The starting design was a 70-residue minibinder that laid a helix, a strand and a loop against a CAP domain-containing protein from Enterococcus.

Target sequence: NPVSWDTSLAAAATQRAQQILASNYTIPNNHWSTAGEVLAFYYSAGTDVINAWYTERNMISATGTGHRDWELDPSTTKVGFGYAGQVIVGRSN

Starting design: MRRYRLRIRRRGGGAATVIVREEDDDTLVVESVEVVDDRNLTPKVAAYLALIALELGELFRDYEVEIEED

Computed backbone of the complex, before any changes:
């Protein structure tokens, strides 16, 4: 039940968002091997990205439910979010 | 140690109250979630929105969020 904000995960999420923005919205190869990472492209600040990941609407994942599985993972105790431009990134432990 | 009470309402339905505790090292921890209206708003979603509201501030145009400190 207790989940906390982790500043290192948030910083990593922001750095990832900056990387994607700099590459003109290209998914980095190491995204697929980075545990606990979800991405949203073309999402402005204030957009309900949490619901978008939950519903998997307009999302690409290896299993079709990867974003929802990430969001609902009961073992998660730390989370961090970051953004740059229209890229929002979530990271969890 | 400070606590924040966040009342979150989604447009179109869904409402929750989230208590977030601030540890002595400024770490924010979700202490409790009470979902009042569960239409498209789960406890996990509410917890993440509460943390985002407190840490980022900018991700809430689709939500009404009222924040009270202790």
């Amino acid at each position: 039940n207790p989940v906390s904000w982790d500043t290192s995960l948030a910083a990593a999420a922001t750095q990832r968002a900056q990387q994607i923005l700099a590459s003109n919205y290209t998914i980095p190869n190491n995204h697929w091997s980075t545990a606990g990472e979800v991405l949203a492209f073309y999402y402005s600040a204030g957009t309900d990205v949490i619901n978008a990941w939950y519903t998997e609407r307009n999302m690409i994942s290896a299993t079709g439910t990867g974003h929802r599985d990430w969001e609902l993972d009961p073992s998660t105790t730390k989370v961090g979010f970051g953004y740059a431009g229209q890229v929002i990134v979530g990271r969890s432990n | 140690m400070r606590r924040y009470r966040l009342r979150i309402r989604r447009r179109g339905g869904g409402a929750a109250t989230v208590i977030v505790r601030e540890e002595d090292d400024d770490t924010l921890v979700v202490e409790s979630v009470e979902v009042v209206d569960d239409r498209n708003l789960t406890p996990k979603v509410a917890a993440y929105l509460a943390l985002i509201a407190l840490e980022l501030g900018e991700l809430f145009r689709d939500y009404e969020v009222e924040i009270e400190e202790d």

The binder's helix, from Lys44 to Leu56, covered a largely hydrophobic surface that included the target's Val3, Trp5, Ile50, Val79 and Phe81. On one side, binder Leu28 and Val30 formed backbone hydrogen bonds with the target's Trp5 and Val3. On the other, binder Arg61 bonded to the backbone of target Gly46, and binder Arg10 made a salt bridge with target Asp48. All structures and effects on binding described here are computed predictions, and they may be mistaken.

The first step put histidine in place of binder Asn40, which grazed the target's Asn51, and arginine in place of Glu58, which touched target Ala45 and hydrogen-bonded to Tyr83. The design was level with the start by the score, and the start remained the running best. His40 made no lasting contact, while Arg58 kept both neighbours and bonded to the backbone of target Ser44 instead. Both loop positions seemed tolerant.

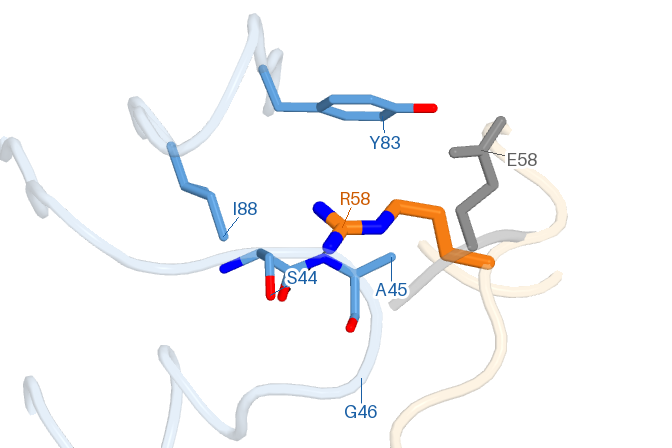
Arginine in place of Glu58 near target Ser44, Ala45 and Tyr83, with the old side chain gray, the new one orange and target residues blue. Only one of the repeated predictions is pictured each time, with dashes for its possible hydrogen bonds; the discussion ignores those that don't recur across predictions.

Next came tryptophan in place of Leu49, which lay against the target's Ile50, and methionine in place of Leu51, which lay against its Trp5. This pair underperformed the start badly in silico. No reliable binding arrangement was predicted. The large indole may have crowded the helix off the surface, though either edit could have been responsible.

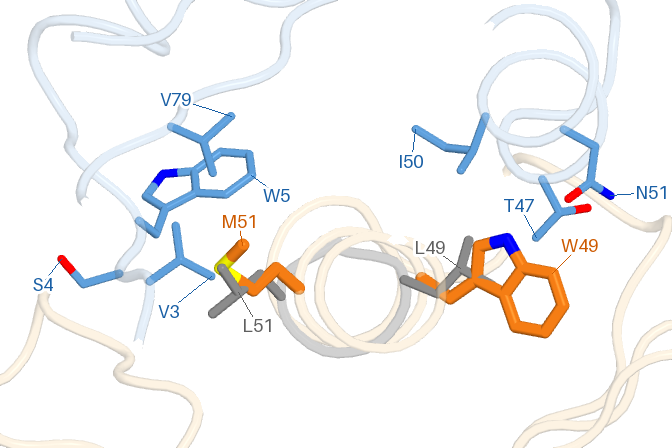
Tryptophan in place of Leu49 and methionine in place of Leu51, with target Trp5, Ile50 and Asn51.

Step three placed tyrosine in place of Leu51, beside target Trp5, and phenylalanine in place of Ile52, which met target Ile50 and Phe81. By the score the result was far inferior. The binder again had no dependable placement, perhaps because two adjacent rings were too bulky for space that aliphatic side chains had filled.

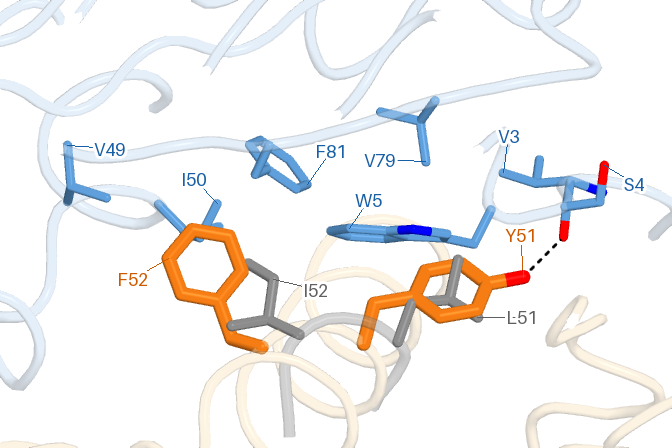
Tyrosine in place of Leu51 and phenylalanine in place of Ile52, with target Trp5, Ile50 and Phe81.

Methionine in place of Leu56, a neighbour of the target's Trp5 and Phe81, was then combined with aspartate in place of Glu58, the partner of target Ala45 and Tyr83. The design performed about as well as the start in silico and was not kept. Met56 reached further, adding target Gly82 and Tyr83, while the shorter Asp58 lost steady contact. The gain and loss may have cancelled, or both may have been minor.

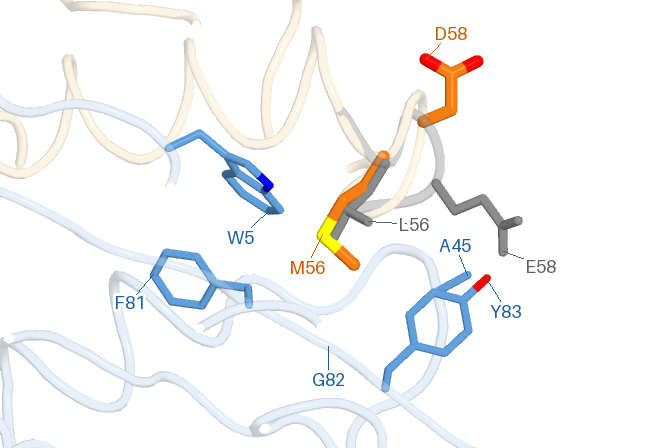
Methionine in place of Leu56 and aspartate in place of Glu58, with target Trp5, Ala45, Phe81 and Tyr83.

The fifth step tried leucine in place of Lys44, which touched target Leu72 and hydrogen-bonded to the Asp73 backbone, and phenylalanine in place of Leu56, next to target Trp5 and Phe81. It was inferior to the start by the score. Phe56 extended to target Gly82 and Tyr83, but Leu44 kept only the Leu72 contact. Binder Tyr48 also left target Trp70, and Glu58 stopped resting against Tyr83. Leucine's side chain cannot donate a hydrogen bond, which plausibly contributed.

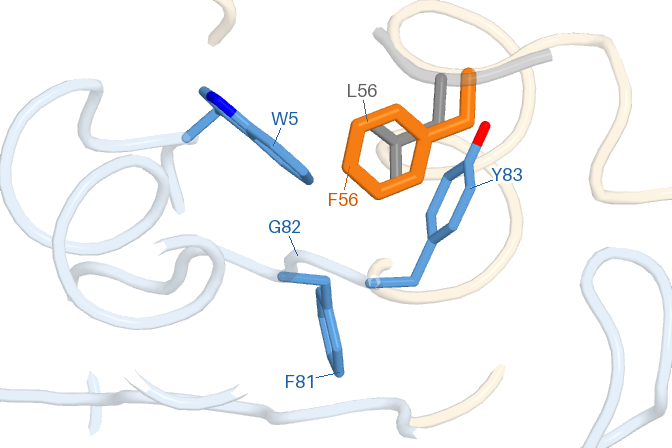
Phenylalanine in place of Leu56, with target Trp5, Phe81, Gly82 and Tyr83.

Step six introduced arginine in place of Lys44, the contact to target Leu72 and Asp73, and leucine in place of Val45, which touched only target Ile50. The design outperformed the start in silico and became the running best. Arg44 retained the bond to the Asp73 backbone, and Leu45 spread across target Ile50, Tyr54 and Glu71, although binder Glu58 lost its hold on Tyr83. Fuller coverage by leucine was a likely benefit, but the edits were not tested separately.

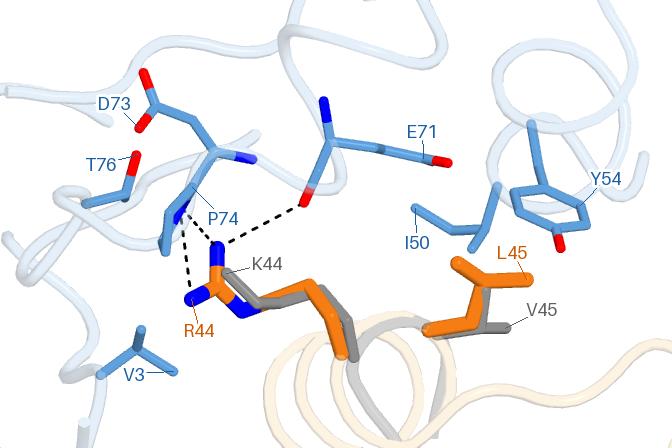
Arginine in place of Lys44 and leucine in place of Val45, with target Ile50, Tyr54, Glu71 and Asp73.

On that background came lysine in place of Tyr48, whose ring was surrounded by target Val3, Ile50, Trp70, Glu71, Val79 and Phe81, and lysine in place of Leu56, by target Trp5 and Phe81. The variant was far inferior to the running best by the score. The prediction gave no trustworthy complex, probably because burying charges on such an oily surface is costly.

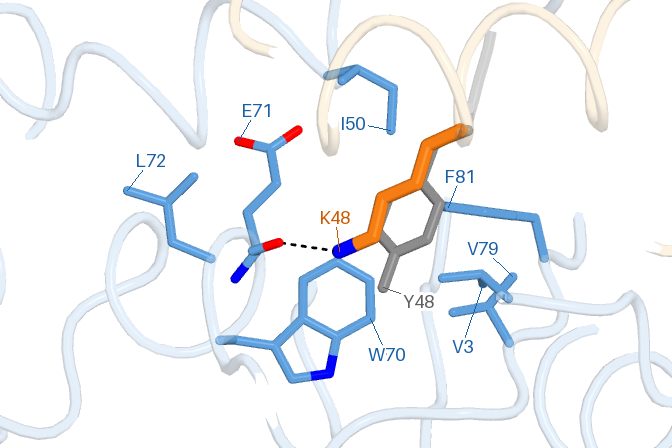
Lysine in place of Tyr48, with target Val3, Ile50, Trp70, Val79 and Phe81.

The eighth step had methionine in place of Arg44, which bonded to the target's Asp73 backbone, and arginine in place of Glu55, which rested on target Trp5. It underperformed the running best in silico. Met44 only brushed target Glu71 and Asp73, while Arg55 stayed on Trp5 and binder Leu28 moved against that ring too. As with leucine at 44, the missing hydrogen bond was a plausible cause.

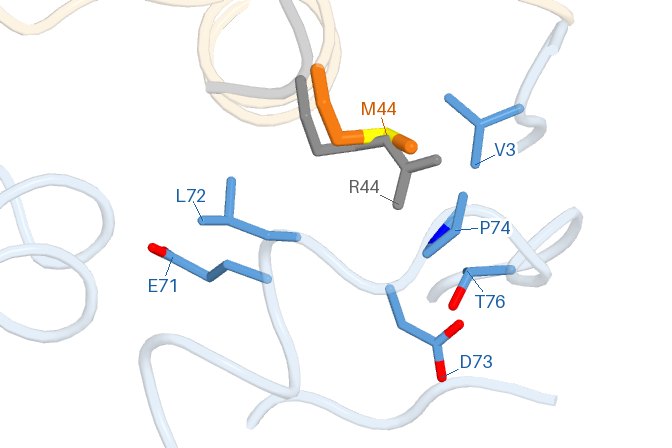
Methionine in place of Arg44, with target Glu71, Leu72 and Asp73.

Valine in place of Leu51, then touching target Ser4 and Trp5, was paired with histidine in place of Tyr63, which hydrogen-bonded to target Asp48. The score marked this design as much inferior, and no convincing docked structure emerged. Every replacement of Leu51 had now coincided with that result, suggesting a close fit for leucine, although each came with another edit.

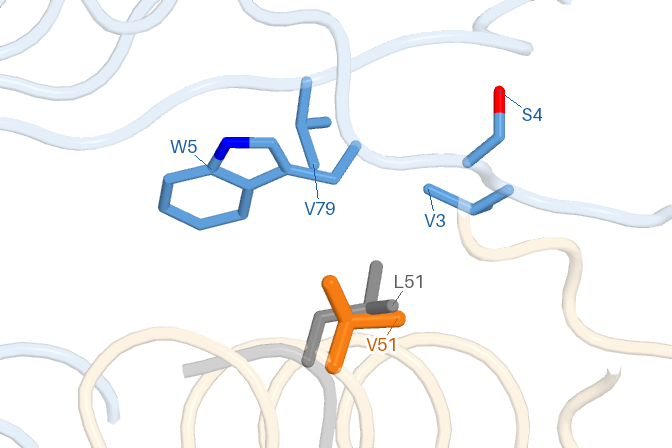
Valine in place of Leu51, with target Val3, Ser4 and Trp5.

Step ten used glutamine in place of Glu58, by now only skimming target Ala45 and Gly46, and tyrosine in place of Phe60, which leaned on target Thr47. In silico it roughly matched the running best, which was retained. Gln58 had no stable partner and Tyr60 shifted to target Gly46. Exchanging one aromatic ring for a similar one apparently disturbed little.

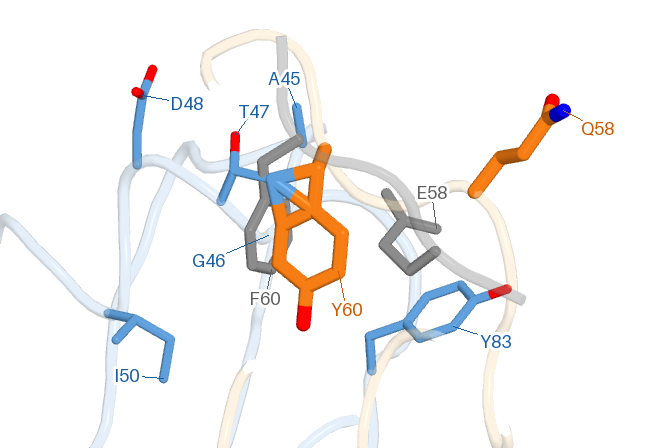
Glutamine in place of Glu58 and tyrosine in place of Phe60, with target Ala45, Gly46 and Thr47.

The following step set lysine in place of Leu49, against target Ile50, and lysine in place of the loosely engaged Glu58. The design was about even with the running best by the score and was not adopted. Lys49 still touched Ile50 and added a salt bridge to target Asp48 and a hydrogen bond to Asn51, while Lys58 held no steady contact. The new polar bonds may only have repaid the cost of taking those groups out of water.

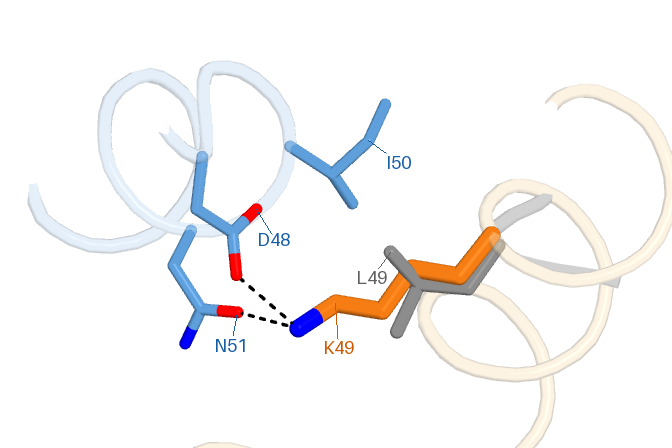
Lysine in place of Leu49, with target Asp48, Ile50 and Asn51.

Step twelve brought histidine in place of Val29, beside target Ser4, and isoleucine in place of Tyr48, at the centre of the hydrophobic surface. It underperformed by a wide margin in silico. His29 gained a hydrogen bond to Ser4, and new contacts appeared elsewhere, but Ile48 kept only target Phe81 from the tyrosine's broad set of neighbours. Hydrophobicity alone seemed insufficient there without the ring's reach.

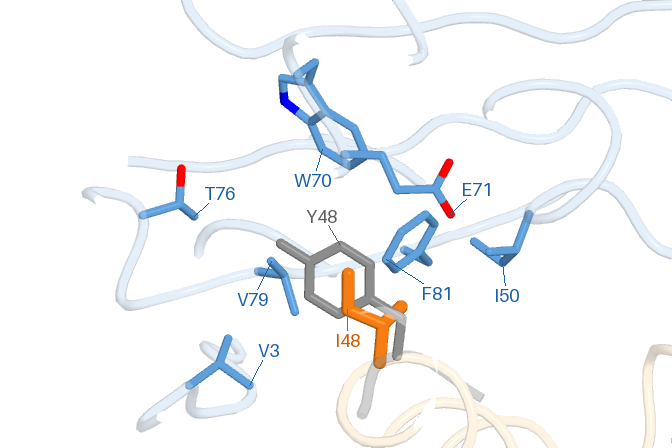
Isoleucine in place of Tyr48, with target Val3, Ile50, Trp70, Val79 and Phe81.

Then came valine in place of Glu55, on target Trp5, and arginine in place of Phe60, on target Thr47. By the score this was greatly inferior to the running best. Both new residues kept those partners, but binder Leu56 lost target Phe81 and Arg61 lost its backbone bond to Gly46, while binder Leu49 and Ile52 picked up target Thr47 and Gly46. The helix end and loop had probably shifted, and valine's poor helix propensity may have played a part.

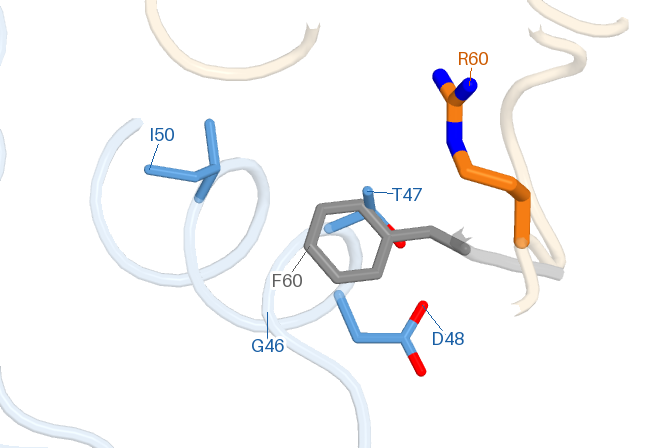
Arginine in place of Phe60, with target Gly46, Thr47 and Asp48.

The fourteenth step put proline in place of Arg44, the donor to the target's Asp73 backbone, and phenylalanine in place of Ile52, between target Ile50 and Phe81. The pair underperformed severely in silico. Pro44 touched target Leu72 without a hydrogen bond, and Phe52 kept Phe81 but lost Ile50. Either loss could have mattered, and this second poor result with Phe52 hinted that a ring fitted badly there.

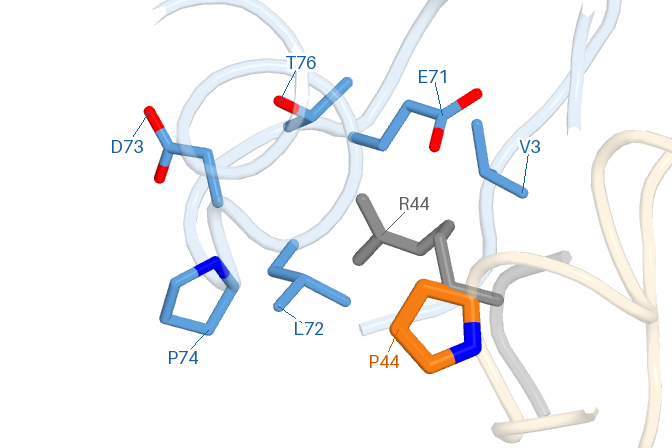
Proline in place of Arg44, with target Glu71, Leu72 and Asp73.

Glutamine in place of Arg44, bonded to the target's Asp73 backbone, was next joined by tryptophan in place of Leu56, which touched target Trp5 and Phe81. This design was superior by the score and took over as the running best. Gln44 bonded to the backbones of both Glu71 and Asp73 and lay against Leu72, which binder Leu45 now reached as well. Trp56 left target Trp5 and covered Ala45, Phe81, Gly82 and Tyr83. An amide suits an exposed backbone and an indole suits a broad patch, so either or both may have helped.

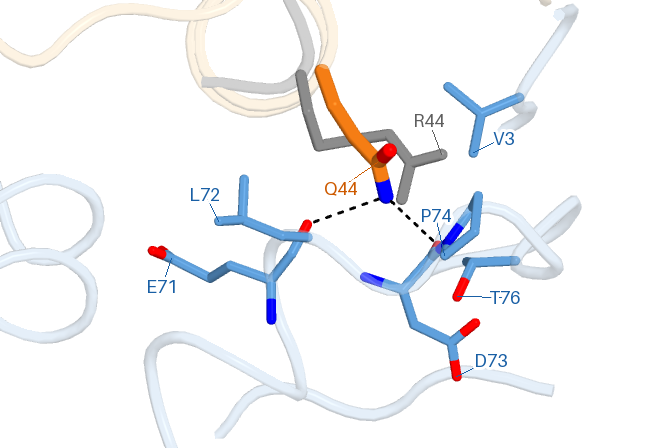
Glutamine in place of Arg44, with target Glu71, Leu72 and Asp73.

Step sixteen tested asparagine in place of Gln44, with its bonds to target Glu71 and Asp73, and tyrosine in place of Asp62, which touched target Thr47 and bonded to the Asp48 backbone. It heavily underperformed the new running best in silico. Asn44 preserved glutamine's contacts, but Tyr62 merely rested on Asp48. Among other shifts, binder Arg10 traded its Asp48 salt bridge for a hydrogen bond to target Asn51, and Leu45 left Leu72. Disruption around Asp48 seemed the likelier cause, though the shorter amide could not be excluded.

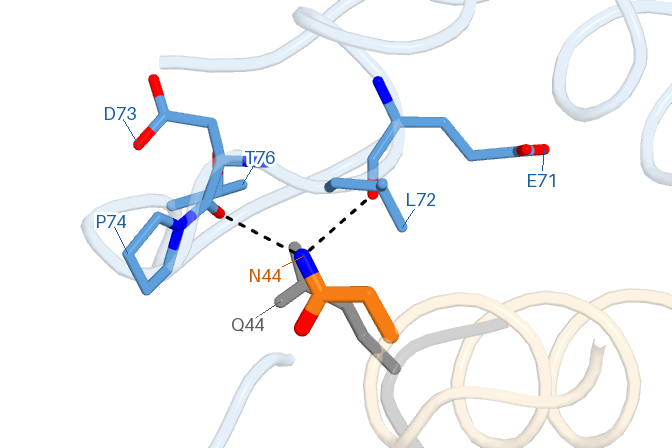
Asparagine in place of Gln44, with target Glu71, Leu72 and Asp73.

Step seventeen placed aspartate in place of Phe60, then lightly touching target Ala45 and Gly46, and proline in place of Arg61, whose backbone bonded to Gly46. The outcome was far inferior by the score. Asp60 took over the Gly46 bond and engaged target Thr47 and Asp48, while Pro61 lost steady contact. Further away, binder Tyr48 lost target Ile50 and Leu45 lost Leu72. Proline lacks a backbone NH and restricts the chain, so a reshaped loop may have unsettled the helix.

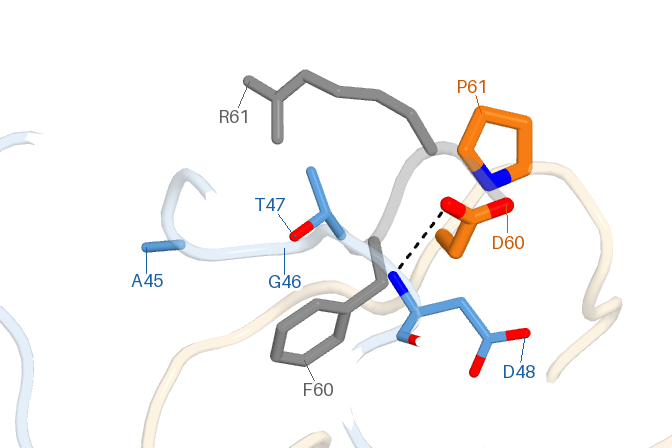
Aspartate in place of Phe60 and proline in place of Arg61, with target Gly46, Thr47 and Asp48.

The best design overall came from step fifteen. It carried glutamine in place of Lys44, leucine in place of Val45 and tryptophan in place of Leu56, and was far superior to the start by the score, with a confidently predicted interface.

Final design: MRRYRLRIRRRGGGAATVIVREEDDDTLVVESVEVVDDRNLTPQLAAYLALIALEWGELFRDYEVEIEED

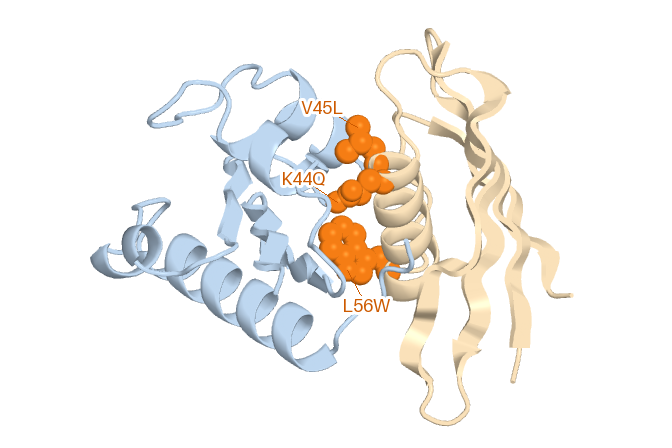
The final complex, with the target pale blue, the binder pale orange and the side chains that differ from the start as orange spheres.

For this target, the predictions favored a hydrophobic helix face built around tyrosine at binder position 48, spanning target Val3, Ile50, Val79 and Phe81. Around it they favored leucine at 51 against target Trp5, isoleucine at 52 between Ile50 and Phe81, leucine at 45 reaching Tyr54, and tryptophan at 56 over Phe81 to Tyr83. Binder position 44 did best with a long hydrogen-bond donor facing the backbone of target Glu71 to Asp73. The best design also kept the backbone pairing of binder Leu28 and Val30 with the target's N-terminal stretch, and the contacts of binder Arg10, Arg61, Asp62 and Tyr63 around target Gly46 to Asp48.

Binder position 58 accepted either charge, and 49 tolerated lysine, without predicted gain. Since edits came in pairs, the cautions are inferences. The predictions disfavored charge at 48 or 56, loss of the ring at 48, bulky rings at 49, 51 or 52, other replacements of Leu51 or Glu55, nonpolar residues at 44, and charge at 60, proline at 61 or tyrosine at 62 in the binder's loop.